Target, a bacterial ABM domain-containing protein: MNKGTITEIVEFNIMPGISDEEFIEIVNSLEEGFHKKQKGFIDTELVKGKDRQWIMIQHWESRDSVKESSRLLMREEITNDFRDMIDPKSVRMLILDKIKTWNK

Starting binder, a nanobody (VHH): QVQLVESGGGLVQAGGSLRLSCVVSGSVSSIRIMGWYRQAPGKQRELVAAITAKGREMYVDSVKGRFTISKDNAKKTVYLQMNSLKPEDTADYFCNLRDKKGFFAFVWGQGTQVTVSS

The two are predicted to dock like this:
């Protein structure tokens, strides 16, 4: 059994008045300029809920990778545009162990 | 150390206007966003409006068209012009800022009470 992969789920509201297209472009920049360069990063899935709610579902090789990436995300200037688009009072995060995947 | 001081609250009849002010004092690096939140009795503090360093204004739907956020960089002050006030706008109003390092903005003032009578 493959162990150690981590699922990170971050749900948040974007700030009002931001279009889907604008936010997706900010996430593109975050993914290309920040996440892809993080040790242990696997991928990001971006999904949209009701109103201003969005969720980032990310996979990592280890909990240490998630911890270090989260620390850098809060400090690195390249992440500022993304962080500006988020309502900080709305952020919730889960860090979960991946147990099993079922594919078609 | 940074301090935020809100003022301009008060009692007003429905349909009236108030202008809130928030003065920033102390040592602040790069301010990226300033905003107004409000908290009605028994409810959680919620976003009302925000303005970025470059002047982009953001409003929640319930206040859009009635409230205007603005800033005066020379006075280190942010304003909330509240027009067409409704009883449901009754709340404590809090100013908040986010600096270069503050994703979870934790600097709040003491608030200013707005009461809108019907």
């Amino acid at each position: 059994m493959n162990k150690g992969t981590i699922t990170e789920i971050v749900e948040f509201n974007i700030m009002p008045g931001i279009s889907d297209e604008e936010f997706i472009e900010i996430v593109n920049s975050l993914e290309e300029g920040f996440h892809k360069k993080q040790k242990g990063f696997i991928d990001t899935e971006l999904v949209k809920g009701k109103d201003r709610q969005w969720i980032m579902i990310q996979h990592w090789e280890s909990r240490d990778s998630v911890k270090e990436s989260s620390r850098l995300l809060m400090r690195e200037e390249i992440t500022n545009d993304f962080r500006d688009m988020i309502d900080p009072k709305s952020v919730r995060m889960l860090i979960l162990d991946k147990i099993k995947t079922w594919n078609k | 150390q940074v301090q935020l001081v809100e003022s301009g609250g008060g009692l007003v009849q429905a349909g009236g206007s108030l202008r809130l002010s928030c003065v920033v004092s102390g040592s602040v690096s790069s301010i990226r966003i300033m905003g107004w939140y409000r908290q009605a009795p028994g409810k959680q503090r919620e976003l009302v409006a925000a303005i970025t360093a470059k002047g982009r204004e953001m409003y929640v739907d319930s206040v859009k068209g009635r409230f205007t956020i603005s800033k005066d960089n020379a006075k280190k002050t942010v304003y909330l012009q509240m027009n067409s006030l409704k009883p449901e706008d009754t709340a404590d109003y809090f100013c908040n800022l986010r600096d270069k390092k503050g994703f979870f903005a934790f600097v709040w003032g003491q608030g200013t009470q707005v009461t809108v009578s019907s």

The site joins two stretches of the target, Met15 to Glu22 and Met74 to Val91. Residues named in those ranges are the target's and all others are the binder's, numbered sequentially and not by an antibody scheme. The surface mixes acidic side chains (Glu22, Glu77, Asp81, Asp84) with nonpolar ones (Met15, Pro16, Met74, Ile86, Pro88, Val91). In the starting complex, CDR1 lies against Asp84, CDR2 faces the first stretch and CDR3 spreads over the second. Every structure and outcome described here is computed, and none rests on a binding measurement. Each trial mutates the template, meaning the best design so far, and is compared with it.

Trial 1 changes Arg98 to Lys and Phe104 to Tyr in CDR3. Arg98 contacts target Met15 and Pro88 and hydrogen-bonds to the Ile86 backbone, while Phe104 rests against Met74, Pro88 and Val91. The pair is expected to reduce affinity. Lys98 keeps only the hydrogen bond, Tyr104 has no stable contact, and neighbouring Phe103 leaves Met74 and Arg83. A hydroxyl may suit this nonpolar patch poorly, though either mutation could be responsible.

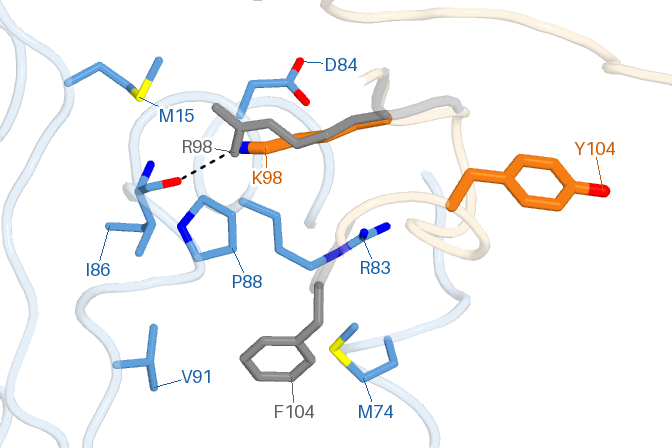
Arg98 to Lys and Phe104 to Tyr near Met74, Ile86 and Pro88, with old side chains gray, new ones orange and target residues blue. These views use one predicted model apiece and draw its polar contacts as dashes; the text counts only contacts that most of the models share.

Trial 2 changes Arg56 to Gly in CDR2 and Phe103 to Gly in CDR3. Arg56 forms a salt bridge with target Glu22 and a hydrogen bond to the Gly17 backbone; Phe103 contacts Met74, Arg83, Ile86 and Val91. The mutations are expected to reduce affinity sharply. The binder can no longer be placed reliably, plausibly because two loops lose an anchoring side chain and become more flexible.

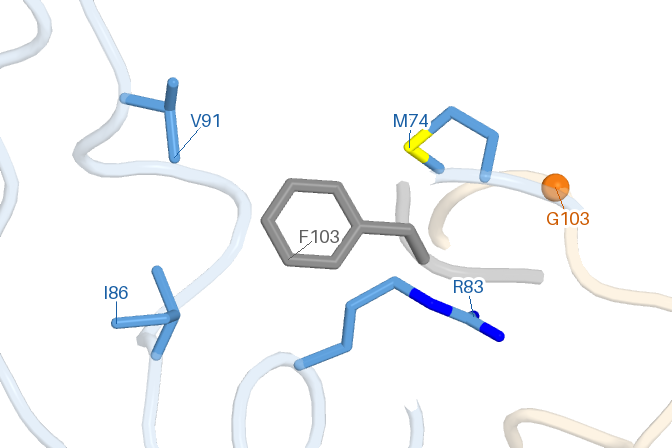
Phe103 to Gly, overlaid on the template's pose, with target Met74, Arg83, Ile86 and Val91.

Trial 3 changes Ala105 to Arg, at a CDR3 position with no stable target contact. Predicted affinity is about the same, so the template stays. Arg105 also finds no partner, which may explain the indifference. Elsewhere, Phe106 reaches target Lys89 and Lys100 loses its packing against Glu77.

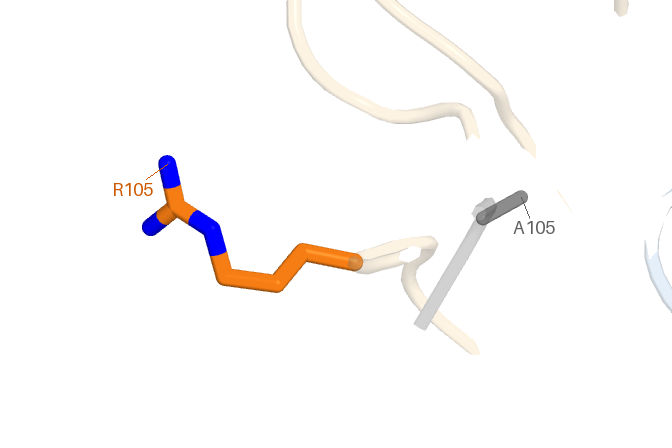
Ala105 to Arg, with no target residue near enough to draw.

Trial 4 changes Met58 to Leu and Tyr59 to Ala in CDR2. Met58 lies against target Met15 and Pro16, and Tyr59 grazes Pro16. A large reduction in affinity is expected. Leu58 holds Met15 but not Pro16, and Ala59 still grazes Pro16. So small a contact change hardly explains the result; the tyrosine may support the binder's own structure.

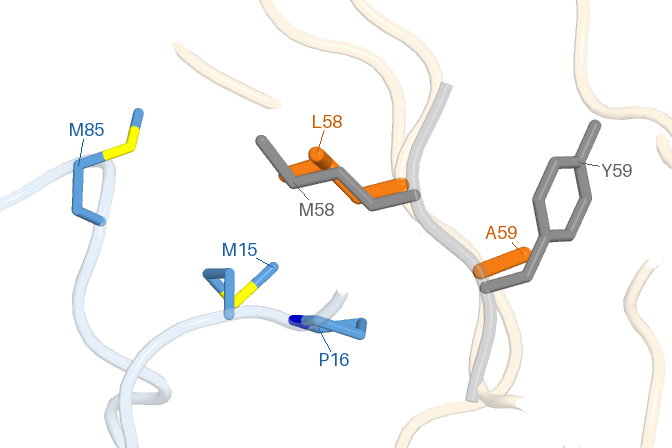
Met58 to Leu and Tyr59 to Ala beside target Met15, Pro16 and Met85.

Trial 5 combines Ile33 to Leu, in CDR1, with Tyr59 to Gly. Ile33 sits against target Asp84, while Tyr59 only brushes Pro16. This variant is expected to reduce affinity. Gly59 makes backbone hydrogen bonds with Pro16 and Gly17, and CDR2 gains other contacts, but Leu33 leaves Asp84, and Tyr37 and Arg56 each lose a hydrogen bond. The losses appear to outweigh the gains.

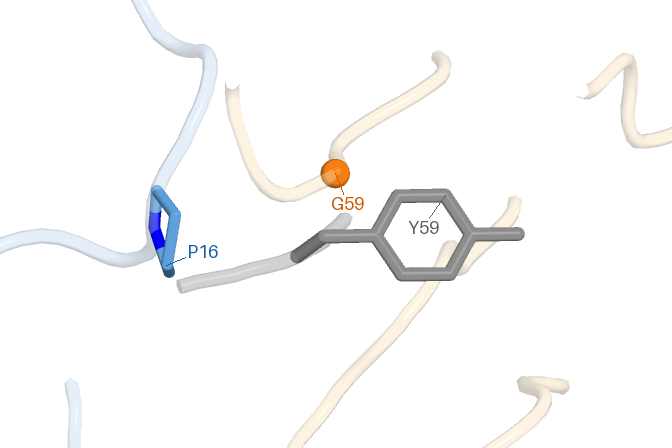
Tyr59 to Gly next to target Pro16.

Trial 6 changes Arg56 to Tyr and Lys101 to Gln. Arg56 engages target Gly17 and Glu22, and Lys101 in CDR3 lightly touches Met74. Together they are expected to reduce affinity. Tyr56 lies against Ile18, Glu22 and Met85, replacing the salt bridge with a hydrogen bond, while Gln101 has no lasting contact. The cost may come from removing two positive charges near an acidic surface, or from lost framework contacts with Asp87 and Met15.

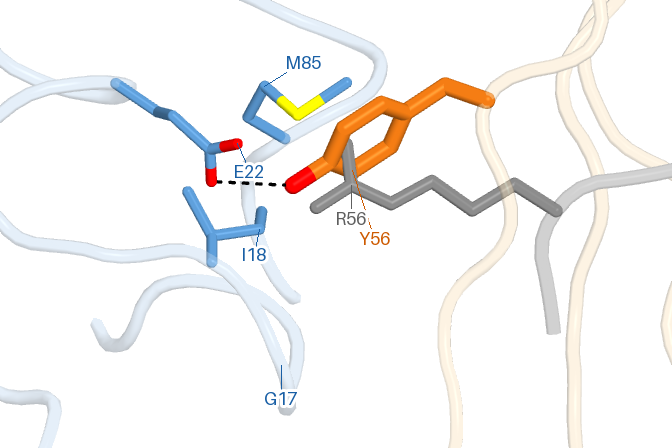
Arg56 to Tyr among target Gly17, Ile18, Glu22 and Met85.

Trial 7 changes Ile33 to Val and Phe106 to Tyr. Ile33 contacts target Asp84, whereas Phe106 in CDR3 has no steady partner. The pair is expected to enhance affinity and enters the template. Val33 stays against Asp84 and Tyr106 grazes Pro88, although Phe103 loses Arg83 and Phe104 loses Met74. Valine preserves the beta branching of isoleucine, which may suit this spot, but the contacts do not explain the gain or assign it to either mutation.

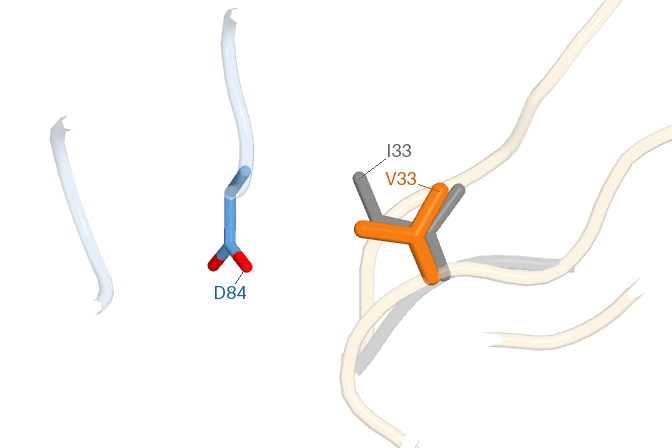
Ile33 to Val beside target Asp84.

Trial 8 changes Lys100 to Ser and Gly102 to Asn in CDR3. Lys100 forms a salt bridge with target Glu77, and Gly102 skims Arg83. Little change in affinity is expected, and the variant is set aside. Ser100 makes a backbone hydrogen bond with Arg83, Asn102 has no stable contact, and Lys54 pairs with Asp81. Such gains may offset the lost Glu77 bridge and lost framework contacts with Asp87 and Lys89.

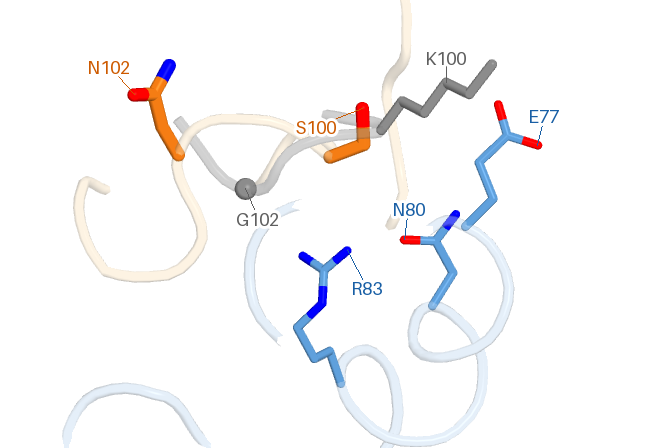
Lys100 to Ser and Gly102 to Asn near target Glu77, Asn80 and Arg83.

Trial 9 makes the Gly102 to Asn mutation alone, replacing the glycine that skims target Arg83. It is expected to enhance affinity and is carried forward. Asn102 has no steady partner, but Lys54 bridges to Asp81, Arg56 reaches Met85 and Met58 reaches Ile18. Meanwhile Arg32 releases Asp81, and Tyr37 releases Asp87 and Lys89. The benefit seems indirect, perhaps through a less flexible CDR3, and Ser100 probably cancels it in trial 8.

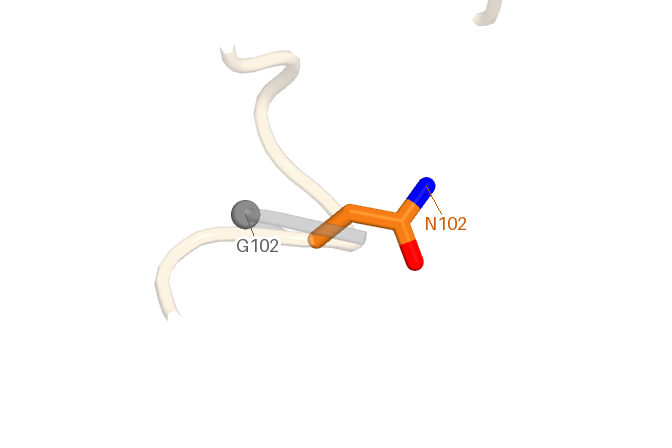
Gly102 to Asn, with no target residue within drawing range.

Trial 10 changes Phe103 to Leu, replacing a ring that now contacts target Met74, Arg83, Ile86 and Pro88. The mutation is expected to reduce affinity. Leu103 holds none of these, and Phe104, Arg56 and Met58 also lose packing. Hydrophobicity alone seems insufficient without the reach and flat face of the ring.

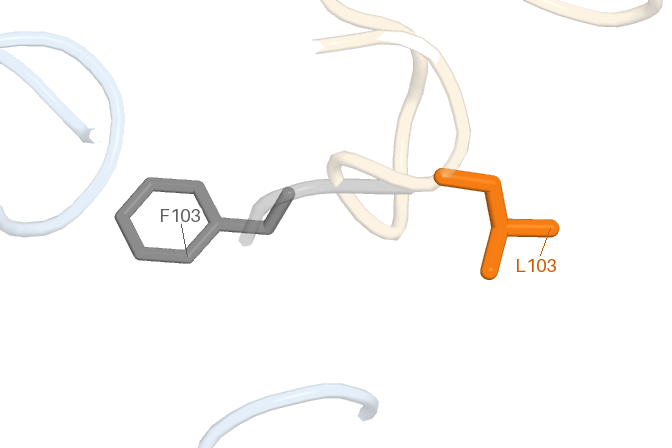
Phe103 to Leu, with the old binder overlaid on the new pose.

Trial 11 changes Arg56 to Tyr and Lys100 to Val. Arg56 engages target Gly17, Glu22 and Met85, while Lys100 now only brushes Arg75 and Glu77. Affinity is expected to stay level, and the template is retained. Tyr56 again hydrogen-bonds to Glu22 and lies against Ile18 and Met85, Val100 grazes Asn80 and Arg83, and Thr52 meets Asp84. Given trial 6, tyrosine's ability to stand in for arginine seems to depend on the surrounding sequence.

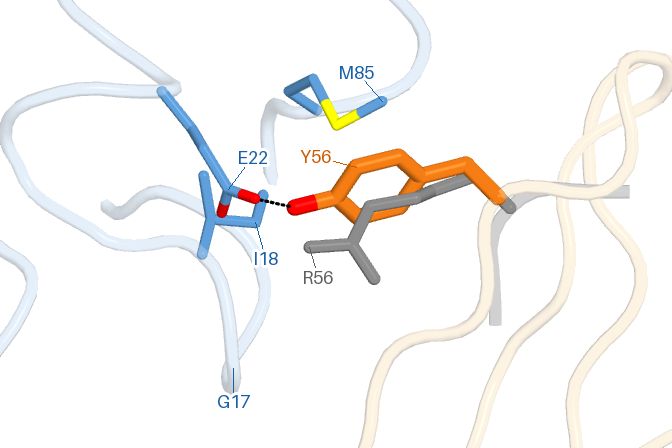
Arg56 to Tyr with target Gly17, Ile18, Glu22 and Met85.

Trial 12 pairs Arg56 to Gly with Phe103 to Val. The arginine holds target Gly17, Glu22 and Met85, and the ring contacts Met74, Arg83, Ile86 and Pro88. The combination is expected to reduce affinity greatly. No dependable binding arrangement emerges, probably because, as in trial 2, two separate anchors are cut back at once.

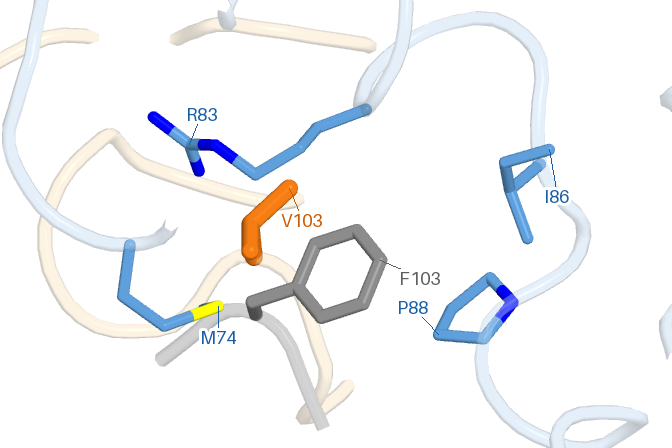
Phe103 to Val with target Met74, Arg83, Ile86 and Pro88.

Trial 13 changes Arg56 to Lys and Arg98 to Lys. Arg56 has those same partners, while Arg98 contacts target Pro88 and hydrogen-bonds to the backbone of Arg83, Asp84 and Ile86. A steep reduction in affinity is predicted. Lys56 keeps only the Glu22 salt bridge, and Lys98 only the bonds to Arg83 and Ile86. Charge is conserved, so the broad, multiply hydrogen-bonding guanidinium group probably matters at one or both positions.

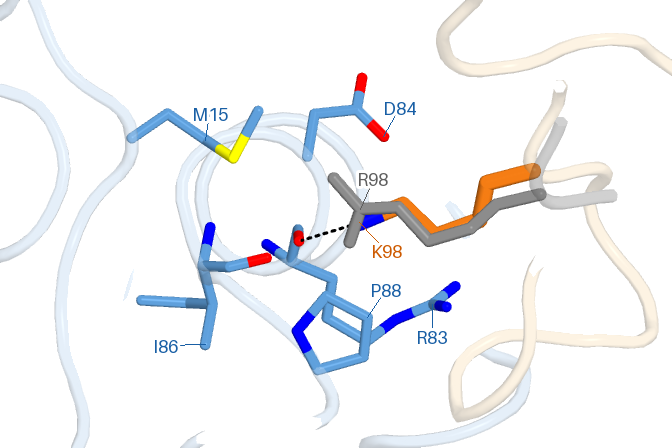
Arg98 to Lys near target Arg83, Asp84, Ile86 and Pro88.

Trial 14 changes Phe103 to Pro and Tyr106 to Leu. Phe103 contacts target Met74, Arg83, Ile86 and Pro88; in this template Tyr106 hydrogen-bonds to Asp87 and rests on Pro88 and Lys89. The pair is expected to reduce affinity. Pro103 keeps only Met74 and Arg83, and Leu106 keeps the packing without the hydrogen bond. Tyr37 regains Asp87 and Lys89, apparently too little to make up for these losses and the broken bridge from Lys54 to Asp81.

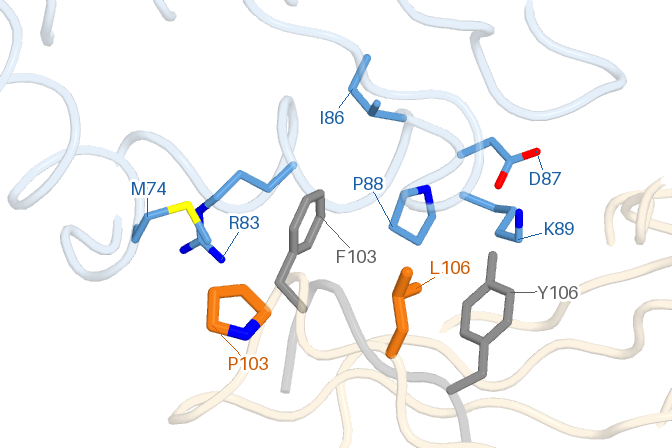
Phe103 to Pro and Tyr106 to Leu near target Met74, Arg83, Asp87 and Pro88.

Trial 15 changes only Met58 to Leu, where the methionine lies against target Met15 and Ile18. No appreciable change in affinity is expected, and Met58 remains in the template. Leu58 keeps both contacts, suggesting that either nonpolar side chain serves. This points to Tyr59 to Ala as the likelier cause in trial 4, although the templates differ.

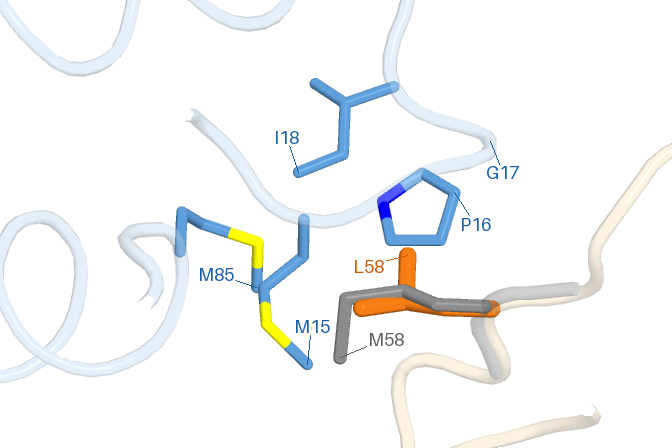
Met58 to Leu beside target Met15, Pro16 and Ile18.

Trial 16 changes Val33 to Ala, at the CDR1 contact with target Asp84. This single mutation is expected to reduce affinity severely. The binder's position becomes uncertain, which suggests that valine's branched side chain fills a needed space or braces the nearby loops.

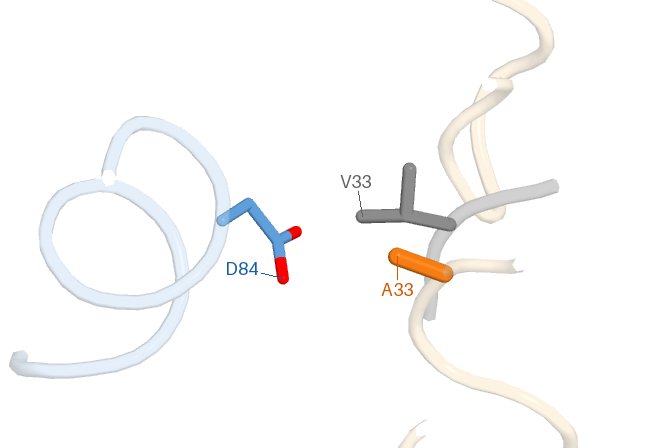
Val33 to Ala next to target Asp84.

Trial 17 combines Arg32 to Lys with Met58 to Leu. Arg32 in CDR1 lies against target Asn80 and forms a salt bridge with Asp84, while Met58 contacts Met15 and Ile18. The expected reduction in affinity is large, and the complex cannot be modelled with confidence. Since Leu58 alone is neutral on this template, Lys32 is the likely cause, perhaps because its amine cannot reproduce arginine's geometry against Asp84.

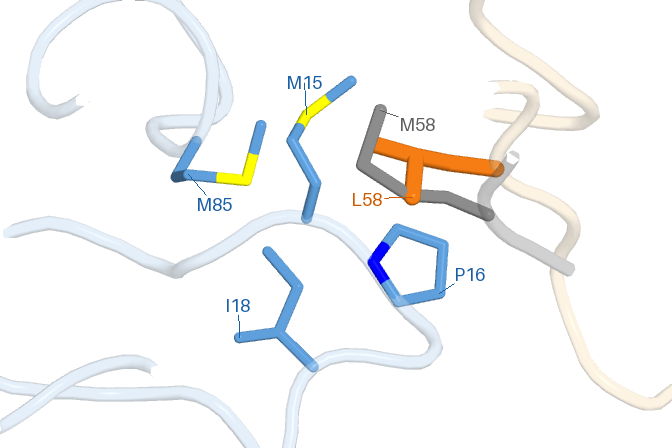
Met58 to Leu with target Met15, Pro16, Ile18 and Met85.

Trial 18 changes Val28 to Thr in CDR1 and Asp99 to Thr in CDR3, where neither original residue has a stable target contact. The pair is expected to enhance affinity and joins the template. Neither threonine engages the target, but adjacent Lys100 now rests against Arg75 and hydrogen-bonds to its backbone. Removing a negative charge may free Lys100 or ease the approach to an acidic site, though the two mutations are not tested separately.

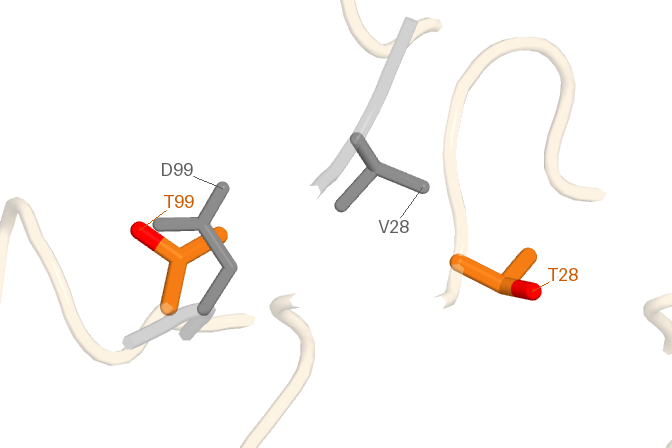
Val28 to Thr and Asp99 to Thr, with no target residue close enough to show.

Trial 19 changes Arg32 to Lys and Phe104 to Ile. Arg32 engages target Asn80 and Asp84, and Phe104 covers Met74, Pro88 and Val91. The mutations are expected to reduce affinity strongly. Again the binder has no reliable placement. This fits a need for arginine at position 32, although loss of the ring may contribute.

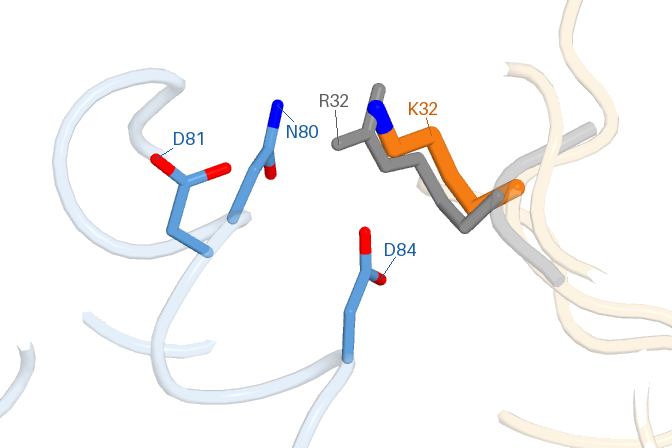
Arg32 to Lys near target Asn80, Asp81 and Asp84.

The best design overall is the template from trial 18: QVQLVESGGGLVQAGGSLRLSCVVSGSTSSIRVMGWYRQAPGKQRELVAAITAKGREMYVDSVKGRFTISKDNAKKTVYLQMNSLKPEDTADYFCNLRTKKNFFAYVWGQGTQVTVSS

It carries Val28 to Thr, Ile33 to Val, Asp99 to Thr, Gly102 to Asn and Phe106 to Tyr. Together these are expected to enhance affinity greatly over the starting binder, and the interface is modelled with confidence.

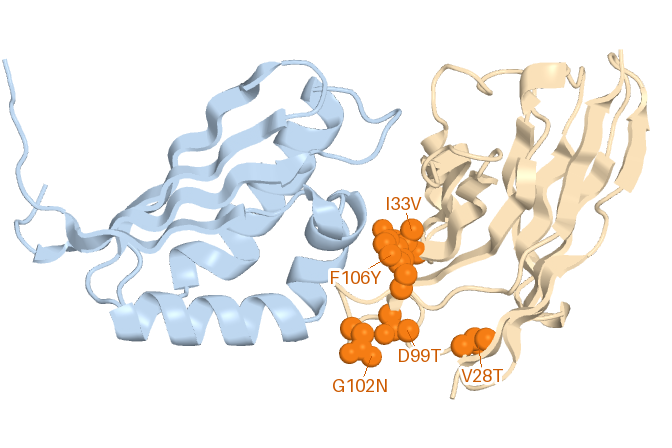
The final complex, with the target pale blue, the binder pale orange and side chains that differ from the start as orange spheres.

For this target, the predictions favor basic side chains facing the acidic residues and exposed backbone. Arg32 pairs with Asp84, Arg56 with Glu22, and Arg98 bonds to the backbone of Arg83, Asp84 and Ile86, while Lys54 and Lys100 add bridges to Asp81 and Glu77. On the nonpolar patch around target Met74, Ile86, Pro88 and Val91, they favor phenylalanine at binder positions 103 and 104, with Tyr106 alongside. Position 33 is best served by a beta-branched residue such as valine, and position 58 accepts methionine or leucine.

The predictions disfavor alanine at position 33 and leucine at 103. Less directly, since the evidence comes from paired mutations, they disfavor lysine in place of the interface arginines, glycine at 56, and removal of the Tyr59 ring. The predicted gains come from keeping the main anchors and making modest changes beside them, including at positions that do not themselves contact the target.